# Side-chain replacements in a minibinder against a cupredoxin domain-containing protein

Target, a cupredoxin domain-containing protein from Gammaproteobacteria: MTLLYRSFILCCALMSCNVFSRQEFVLVIKDHLFSPSHLYVPQGQKIKIRLLNQDATPEEFESFALNREKVVLGQSEAVLYLGPLQAGEYGFFGDFHPDSAKGTLIVLPENEWIQRQVEHVD

Starting minibinder, 78 residues: SMRERMFYATFRELDALINIGEEILDYDAERVAYLVRQADKVLARLEELAAGGGEMARALARKYRRRLERLKGRLAAQ

Folding the sequences together gives this model.
């Protein structure tokens, strides 16, 4: 009895977490470049970006438009939480290699985000 | 090297203090004032270690000096 009740509550909690789960996006830093250099994300949601630094030296995700600054040590990872954001383009760069480590966070309106997901079938 | 290991350990401590301070500034300015005082001490140690290190270590220390001064300015504006 008690075990089945605990299992039911745990199952409901897990389903609730899935409903509120942030979509995770990955930015790779390699050879002082961000990949992808254009990262598409949905408007109006909290999002999680995992920064994977594959270079031996430190790098940074820095954005004036997002008011965010996150250093990632060499051969390390970091996590960045953003949003909810309005649709638009938000530039970012790596301050240790600003001429090469550049990118844009492209925040799509919901309808365009859904359209993109349908067109990208993987 | 021992200096390099000490530098990055000190850096991780500083990074945590500043990240927390920036996160809670709008909610708990008195705690941020405490965090800033601790970050000053840790940053001074980081700068000392960076002086004997390579250019990347010095660049990290300079970046975090600017970042801490920015946090102090935001705190003073509260």
């Amino acid at each position: 009895m008690t075990l089945l009740y605990r299992s039911f509550i745990l199952c409901c909690a897990l389903m609730s977490c899935n409903v509120f789960s942030r979509q995770e996006f990955v930015l790779v830093i390699k050879d002082h470049l961000f990949s992808p250099s254009h990262l598409y994300v949905p408007q109006g949601q909290k999002i999680k970006i995992r920064l994977l630094n594959q270079d031996a030296t430190p790098e940074e995700f820095e954005s004036f438009a997002l008011n965010r600054e996150k250093v990632v040590l060499g051969q390390s990872e970091a996590v960045l939480y953003l949003g909810p954001l309005q649709a638009g383009e938000y530039g970012f760069f790596g301050d240790f290699h600003p001429d090469s480590a550049k990118g844009t966070l492209i925040v799509l309106p919901e309808n365009e985000w859904i359209q993109r997901q349908v067109e990208h079938v993987d | 090297s021992m200096r390099e290991r000490m530098f990055y350990a000190t850096f991780r401590e500083l990074d945590a203090l500043i990240n927390i301070g920036e996160e809670i500034l709008d909610y708990d300015a008195e705690r941020v004032a405490y965090l800033v005082r601790q970050a000053d001490k840790v940053l001074a140690r980081l700068e000392e270690l960076a002086a004997g290190g390579g250019e990347m270590a010095r660049a990290l220390a300079r970046k975090y000096r600017r970042r801490l001064e920015r946090l102090k300015g935001r705190l003073a504006a509260q």

The binder lays helices 1 and 3 across strands and loops of the target. Part of this site is nonpolar, made of target Pro58, Val71, Leu73 and Phe96. Beside it is an acidic cluster of target Glu60, Glu62, Glu69 and Asp95, faced by basic side chains from helix 3.

Every structure and binding effect here comes from computation, not experiment. Each variant is made from, and compared with, the best design so far, called the incumbent.

## 1. Glu23→Lys

Binder Glu23, on helix 1, has no consistent contact with the target. Reversing its charge leaves predicted binding about the same, and the starting design remains the incumbent. The lysine cannot be placed reliably, but the result fits a position with little role in this interface.

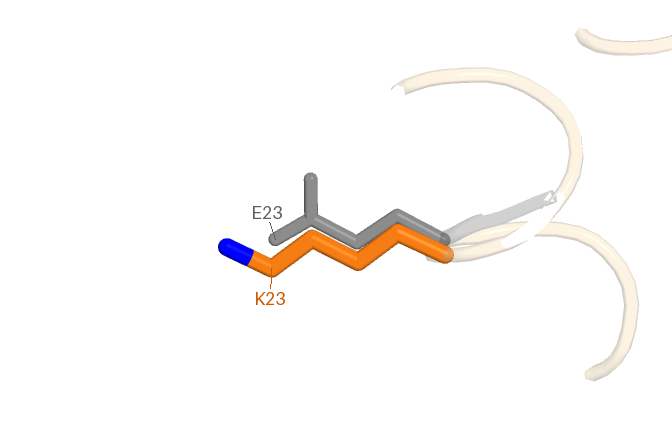
Glu23→Lys, with the old side chain gray and the new one orange; target residues, blue in close-ups, are too distant to appear here. Here and below, any dashes link polar atoms that lie close in one sampled model; the text follows the consensus of the predictions, so the two can differ.

## 2. Lys63→Tyr

From helix 3, Lys63 forms salt bridges with target Glu60, Glu62, Glu69 and Asp95, and lies against Phe96. With tyrosine, predicted binding is weaker. The variant's contacts are uncertain, but a neutral ring cannot pair with carboxylates as lysine does, which probably explains the loss.

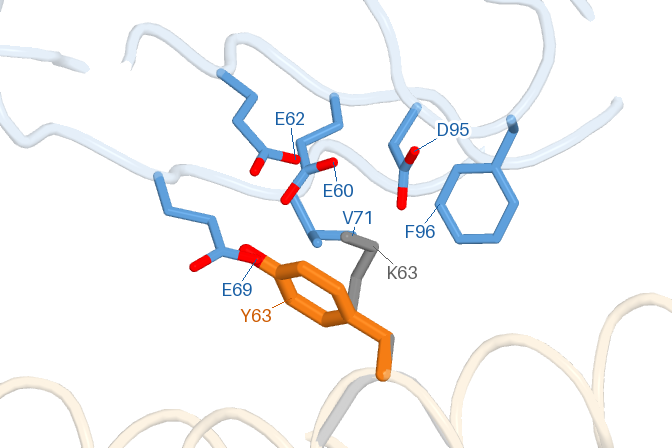
Lys63→Tyr overlaid on the incumbent's pose, among target Glu60, Glu62, Glu69, Asp95 and Phe96.

## 3. Phe11→Tyr

Phe11, on helix 1, rests against target Val71 and Leu73. Computed binding goes down when it becomes tyrosine, and no dependable bound arrangement emerges. The replacement adds only a hydroxyl, which may be costly to bury against side chains that offer no hydrogen bond.

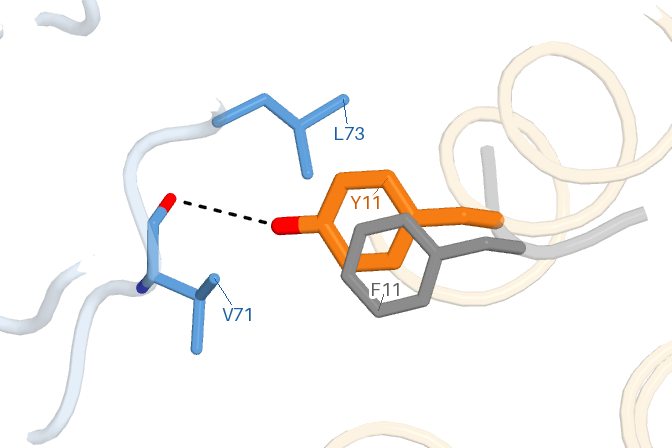
Phe11→Tyr beside target Val71 and Leu73.

## 4. Leu60→Ser

Leu60, on helix 3, touches the target loop residues Pro58 and Phe96. Serine gives weaker predicted binding. How this variant sits is unclear, though a small polar side chain would likely leave that nonpolar surface poorly covered.

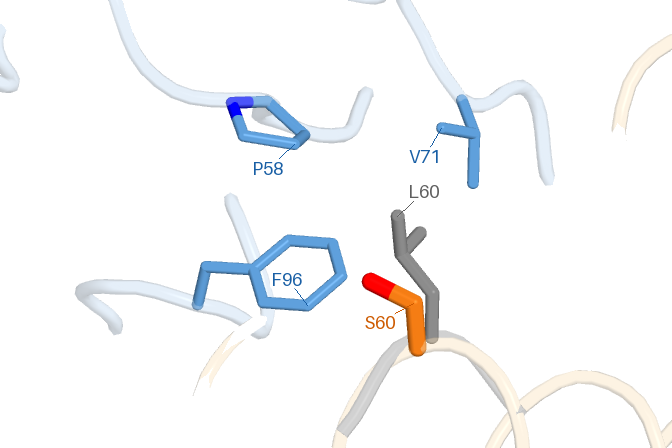
Leu60→Ser superimposed on the incumbent's pose, with target Pro58, Val71 and Phe96.

## 5. Arg70→Met

Further along helix 3, binder Arg70 makes a salt bridge with target Glu69. Computed binding goes down with methionine. Its contacts cannot be assigned, but it keeps a long, flexible chain while giving up the charge, so the missing ion pair is the likely cost.

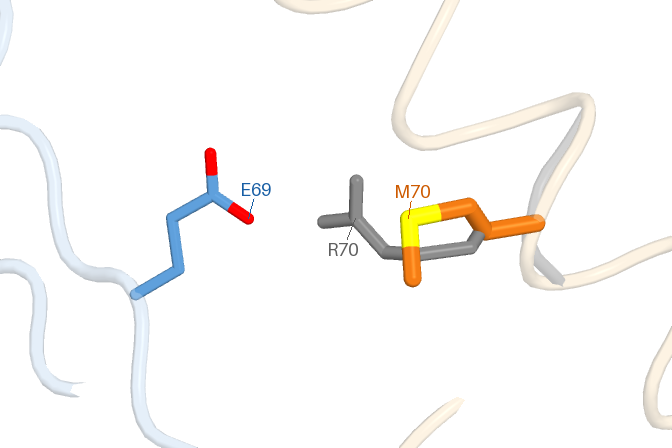
Arg70→Met overlaid on the incumbent's pose, next to target Glu69.

## 6. Arg70→Leu

The same arginine, partner of target Glu69, now becomes leucine. Predicted binding is again weaker, with the geometry unresolved. Leucine and methionine both suit helices, which suggests that the position needs arginine's charged tip as well as a helical backbone.

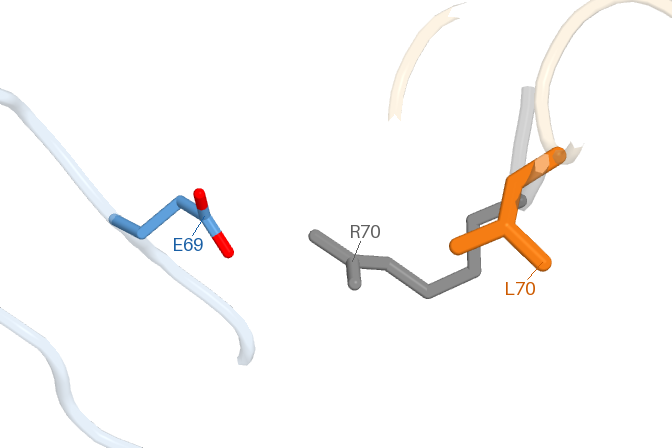
Arg70→Leu next to target Glu69.

## 7. Leu60→Ile

Binder Leu60, in contact with target Pro58 and Phe96, is exchanged for its isomer. Predicted binding is far stronger, and this variant becomes the incumbent.

Ile60 sits against target Val71, on a strand. Elsewhere, binder Asn19 gains a hydrogen bond to target Lys70, binder Tyr64 gains one to the backbone of target Val71, and binder Lys63 settles against target Glu69. Unlike serine, isoleucine stays nonpolar, and its branch near the backbone may let both helices seat more snugly.

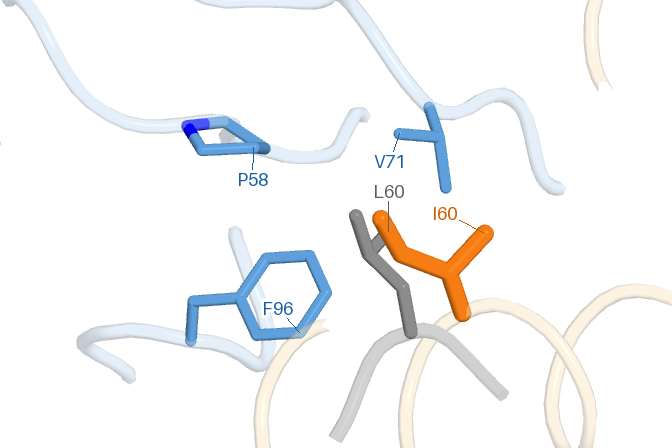
Leu60→Ile with target Pro58, Val71 and Phe96.

## 8. Tyr27→Glu

Tyr27, on helix 1, makes no lasting contact with the target. Computed binding goes up with glutamate, and the replacement is kept. Glu27 forms a salt bridge with target Lys46, plausibly the source of the gain, since tyrosine offers no opposing charge. Binder Arg67 also comes against target Lys70, while binder Lys63 loses its packing against target Asp95.

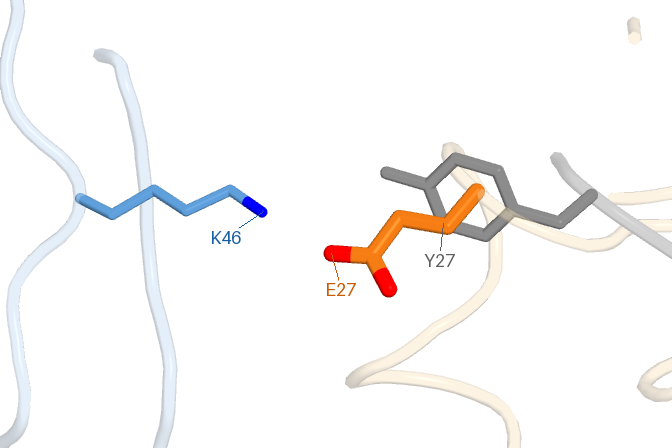
Tyr27→Glu beside target Lys46.

## 9. Asp15→Ala and Tyr64→Trp

Asp15, on helix 1, pairs with target Lys70. Tyr64, on helix 3, lies against target Val71 and hydrogen bonds to its backbone. Replacing both makes predicted binding far weaker and leaves no trustworthy picture of the complex. Alanine removes a charge and tryptophan may crowd the strand, but their effects cannot be separated.

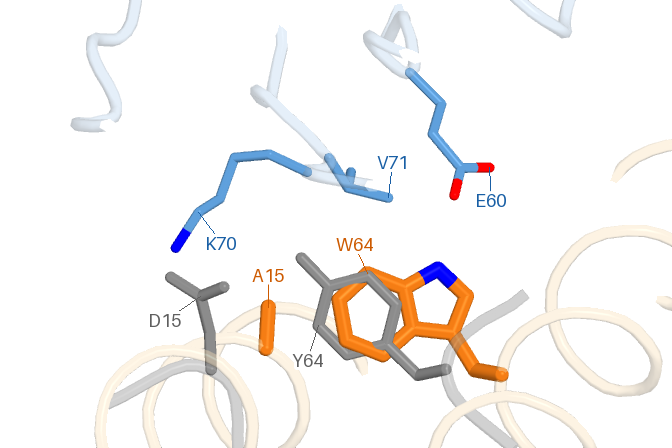
Asp15→Ala and Tyr64→Trp with target Glu60, Lys70 and Val71.

## 10. Asp26→Ala

Like its helix 1 neighbour Glu27, Asp26 forms a salt bridge with target Lys46. Computed binding goes down on changing it to alanine.

Ala26 finds no stable partner. On helix 3, Ala59, Ile60 and Lys63 pick up packing with target Phe96, Pro58 and Asp95 respectively, while Arg67 loses its packing with target Glu69 and Lys70. Those gains apparently do not make up for removing an acid near Lys46.

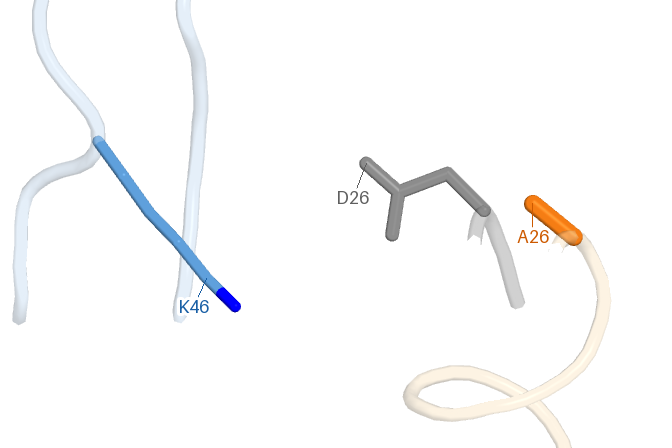
Asp26→Ala beside target Lys46.

## 11. Phe11→Arg and Glu22→Ser

Both positions lie on helix 1, where Phe11 covers target Val71 and Leu73 and Glu22 only grazes target Arg68. Predicted binding is much weaker for the pair, and the new contacts are uncertain. A charge on a nonpolar patch is a plausible penalty, but losing the glutamate could matter too.

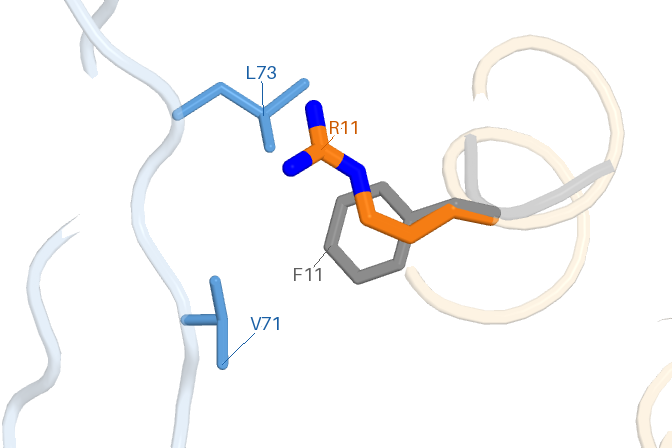
Phe11→Arg mapped onto the incumbent's pose, with target Val71 and Leu73.

## 12. Glu22→Asn

Here binder Glu22, with its marginal contact to target Arg68, is replaced alone. Computed binding goes down sharply, and the binder has no well-defined placement. So light a contact does not explain so large an effect. The negative charge may matter at longer range, or asparagine may destabilize the helix.

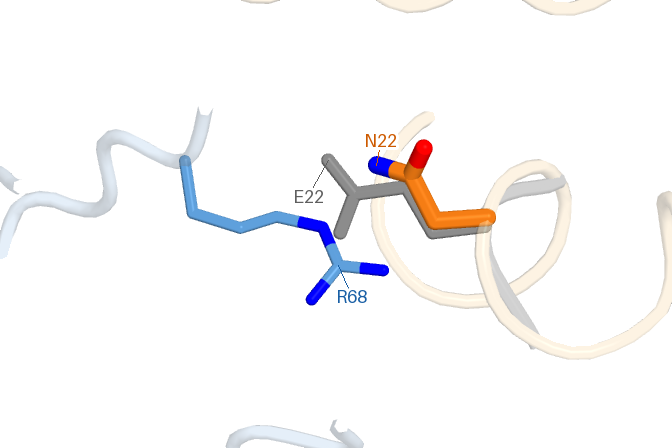
Glu22→Asn overlaid on the incumbent's pose, near target Arg68.

## 13. Glu22→Tyr and Arg66→Glu

Binder Glu22 brushes target Arg68, while Arg66 on helix 3 forms a salt bridge with target Glu69. Together the replacements give far weaker predicted binding, without a reliable structure. Glu66 would face a like charge, though this variant cannot show how much of the loss comes from that.

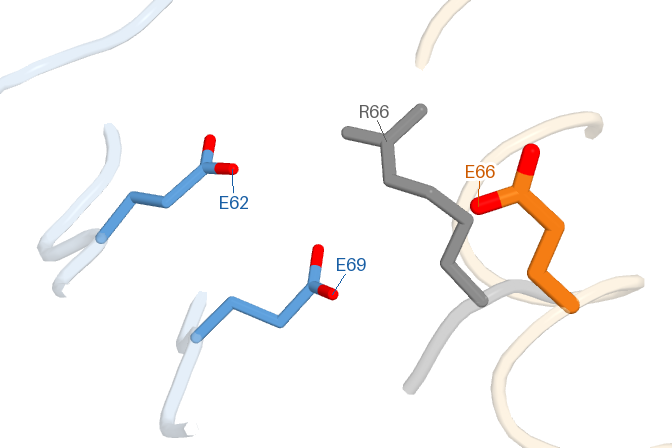
Arg66→Glu with target Glu62 and Glu69.

## 14. Lys63→Asn

In the incumbent, Lys63 pairs with target Glu60, Glu69 and Asp95 and leans on Phe96. With asparagine, computed binding goes down steeply. Its contacts are unresolved, but tyrosine and asparagine differ greatly in size and both do worse than lysine, pointing to a need for positive charge on a long chain.

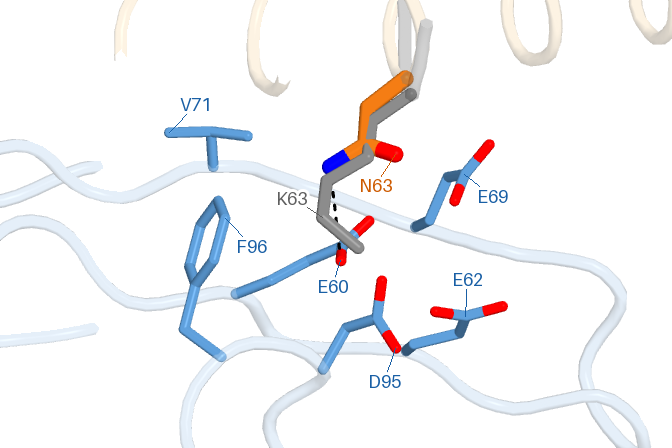
Lys63→Asn among target Glu60, Glu62, Glu69, Asp95 and Phe96.

## 15. Glu22→Tyr

Binder Glu22, just within reach of target Arg68, becomes tyrosine with binder Arg66 left intact. Predicted binding is far weaker, and the docking is again uncertain. This replacement alone is therefore enough for a large loss, so variant 13 says little about Arg66→Glu. Every replacement at position 22 removes the acid, making charge a reasonable suspect.

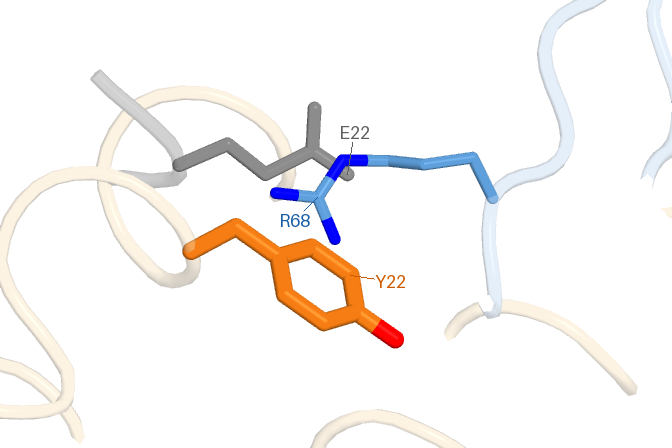
Glu22→Tyr near target Arg68.

## 16. Tyr64→Thr

Binder Tyr64 contacts target Val71 through both packing and a hydrogen bond to its backbone. Computed binding goes up greatly with threonine, giving a new incumbent.

Thr64 only skims Val71. However, binder Ala59 now meets target Phe96, and binder Arg66 gains salt bridges with target Glu60 and Glu62. Target Glu69 loses its contacts with binder Lys63 and its backbone hydrogen bond with binder Arg67. Removing the bulky ring may let helix 3 settle into a better overall fit, even at the price of good local contacts.

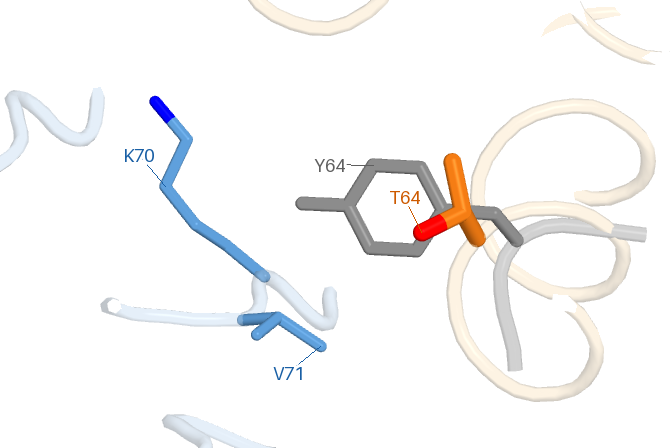
Tyr64→Thr with target Lys70 and Val71.

## 17. Arg12→Pro and Arg66→Phe

Arg12, on helix 1, has only glancing contact with target Leu73. Binder Arg66 now forms salt bridges with target Glu60, Glu62, Glu69 and Asp95. Predicted binding is weaker with both replaced.

Pro12 has no persistent contact, and Phe66 scarcely reaches Glu69. Binder Arg70 loses its bridge to target Glu62 and its packing with Arg68, although binder Asn19 gains a hydrogen bond to the target Val79 backbone and binder Glu23 gains contacts with target Arg22 and Lys46. Lost charge pairing, a proline within a helix, or both could be responsible.

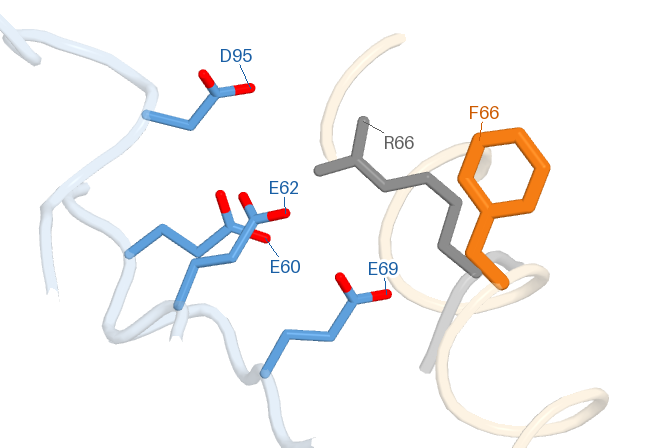
Arg66→Phe with target Glu60, Glu62, Glu69 and Asp95.

## 18. Glu23→Lys and Arg67→Ser

Binder Glu23 now has a backbone hydrogen bond with target Arg22 and rests on Tyr81. Arg67, on helix 3, lies against target Glu69 and Lys70, close to the latter's positive charge. With both replacements, predicted binding is stronger, and both are carried forward.

Lys23 keeps the glutamate's contacts despite the like charge of Arg22, and Ser67 hydrogen bonds to the Glu69 backbone. Binder Asn19 gains packing with target Val79, and binder Arg70 and Arg74 gain contacts with target Asn67. Binder Arg66 gives up its bridges to target Glu60, Glu62 and Asp95.

Relieving repulsion near target Lys70 may help. Still, variant 1 tests Glu23→Lys in a different interface, so its neutral result cannot assign the gain to serine.

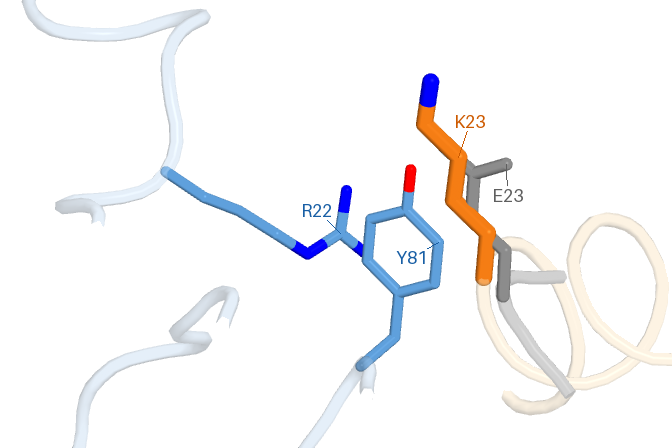
Glu23→Lys with target Arg22 and Tyr81.

## 19. Arg12→Val

Binder Arg12 lightly touches target Leu73. Computed binding is essentially unchanged with valine, so the incumbent stays. Val12 makes no regular contact, consistent with a peripheral position.

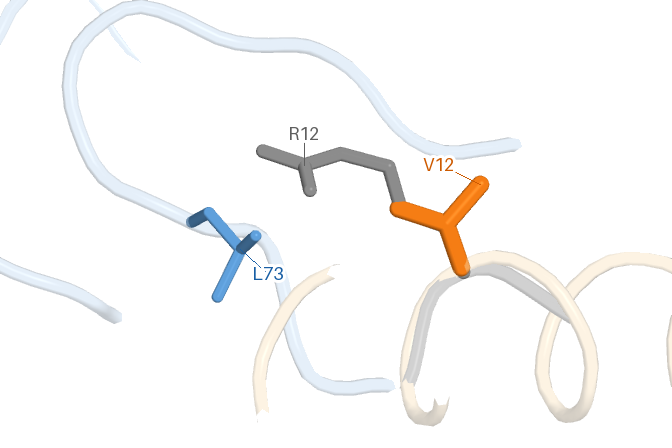
Arg12→Val near target Leu73.

## The best design and what this target wants

Variant 18 is the best overall, with far stronger predicted binding than the start. It carries Glu23→Lys, Tyr27→Glu, Leu60→Ile, Tyr64→Thr and Arg67→Ser.

Its sequence: SMRERMFYATFRELDALINIGEKILDEDAERVAYLVRQADKVLARLEELAAGGGEMARAIARKTRRSLERLKGRLAAQ

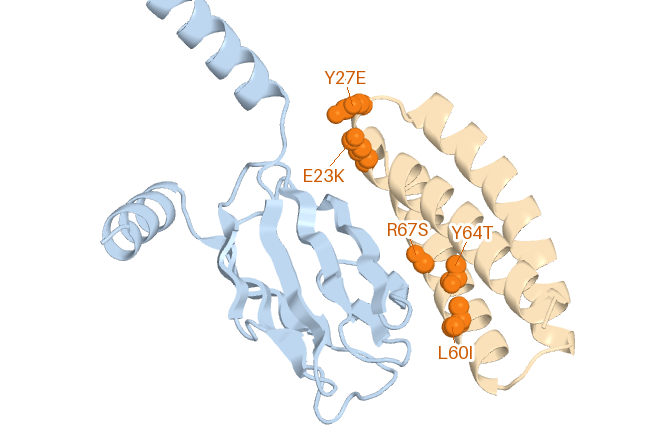
The whole final complex, with the target pale blue, the binder pale orange and side chains that differ from the start as orange spheres.

The predictions favor nonpolar side chains of suitable shape over the target's hydrophobic patch. Binder Tyr8 and Phe11 cover target Leu73, Phe11 and Ile60 meet target Val71, and Met56 and Ala59 lie against target Phe96. Isoleucine is much preferred to leucine at 60, as is compact threonine to tyrosine at 64.

Around that patch, they favor complementary charges. Helix 3 needs long basic side chains at 63 and 70 facing the acidic cluster, probably supported by Arg66. Helix 1 does best with acids at 26 and 27 for target Lys46, and with Glu22 retained despite its slight contact. Binder Asp15 and Asn19 engage target Lys70, while Ser67 and Arg74 hydrogen bond to the target backbone, though none of these is tested alone.

The predictions argue against adding polarity at binder positions 11 or 60, and against removing the charge at 22, 26, 63 or 70.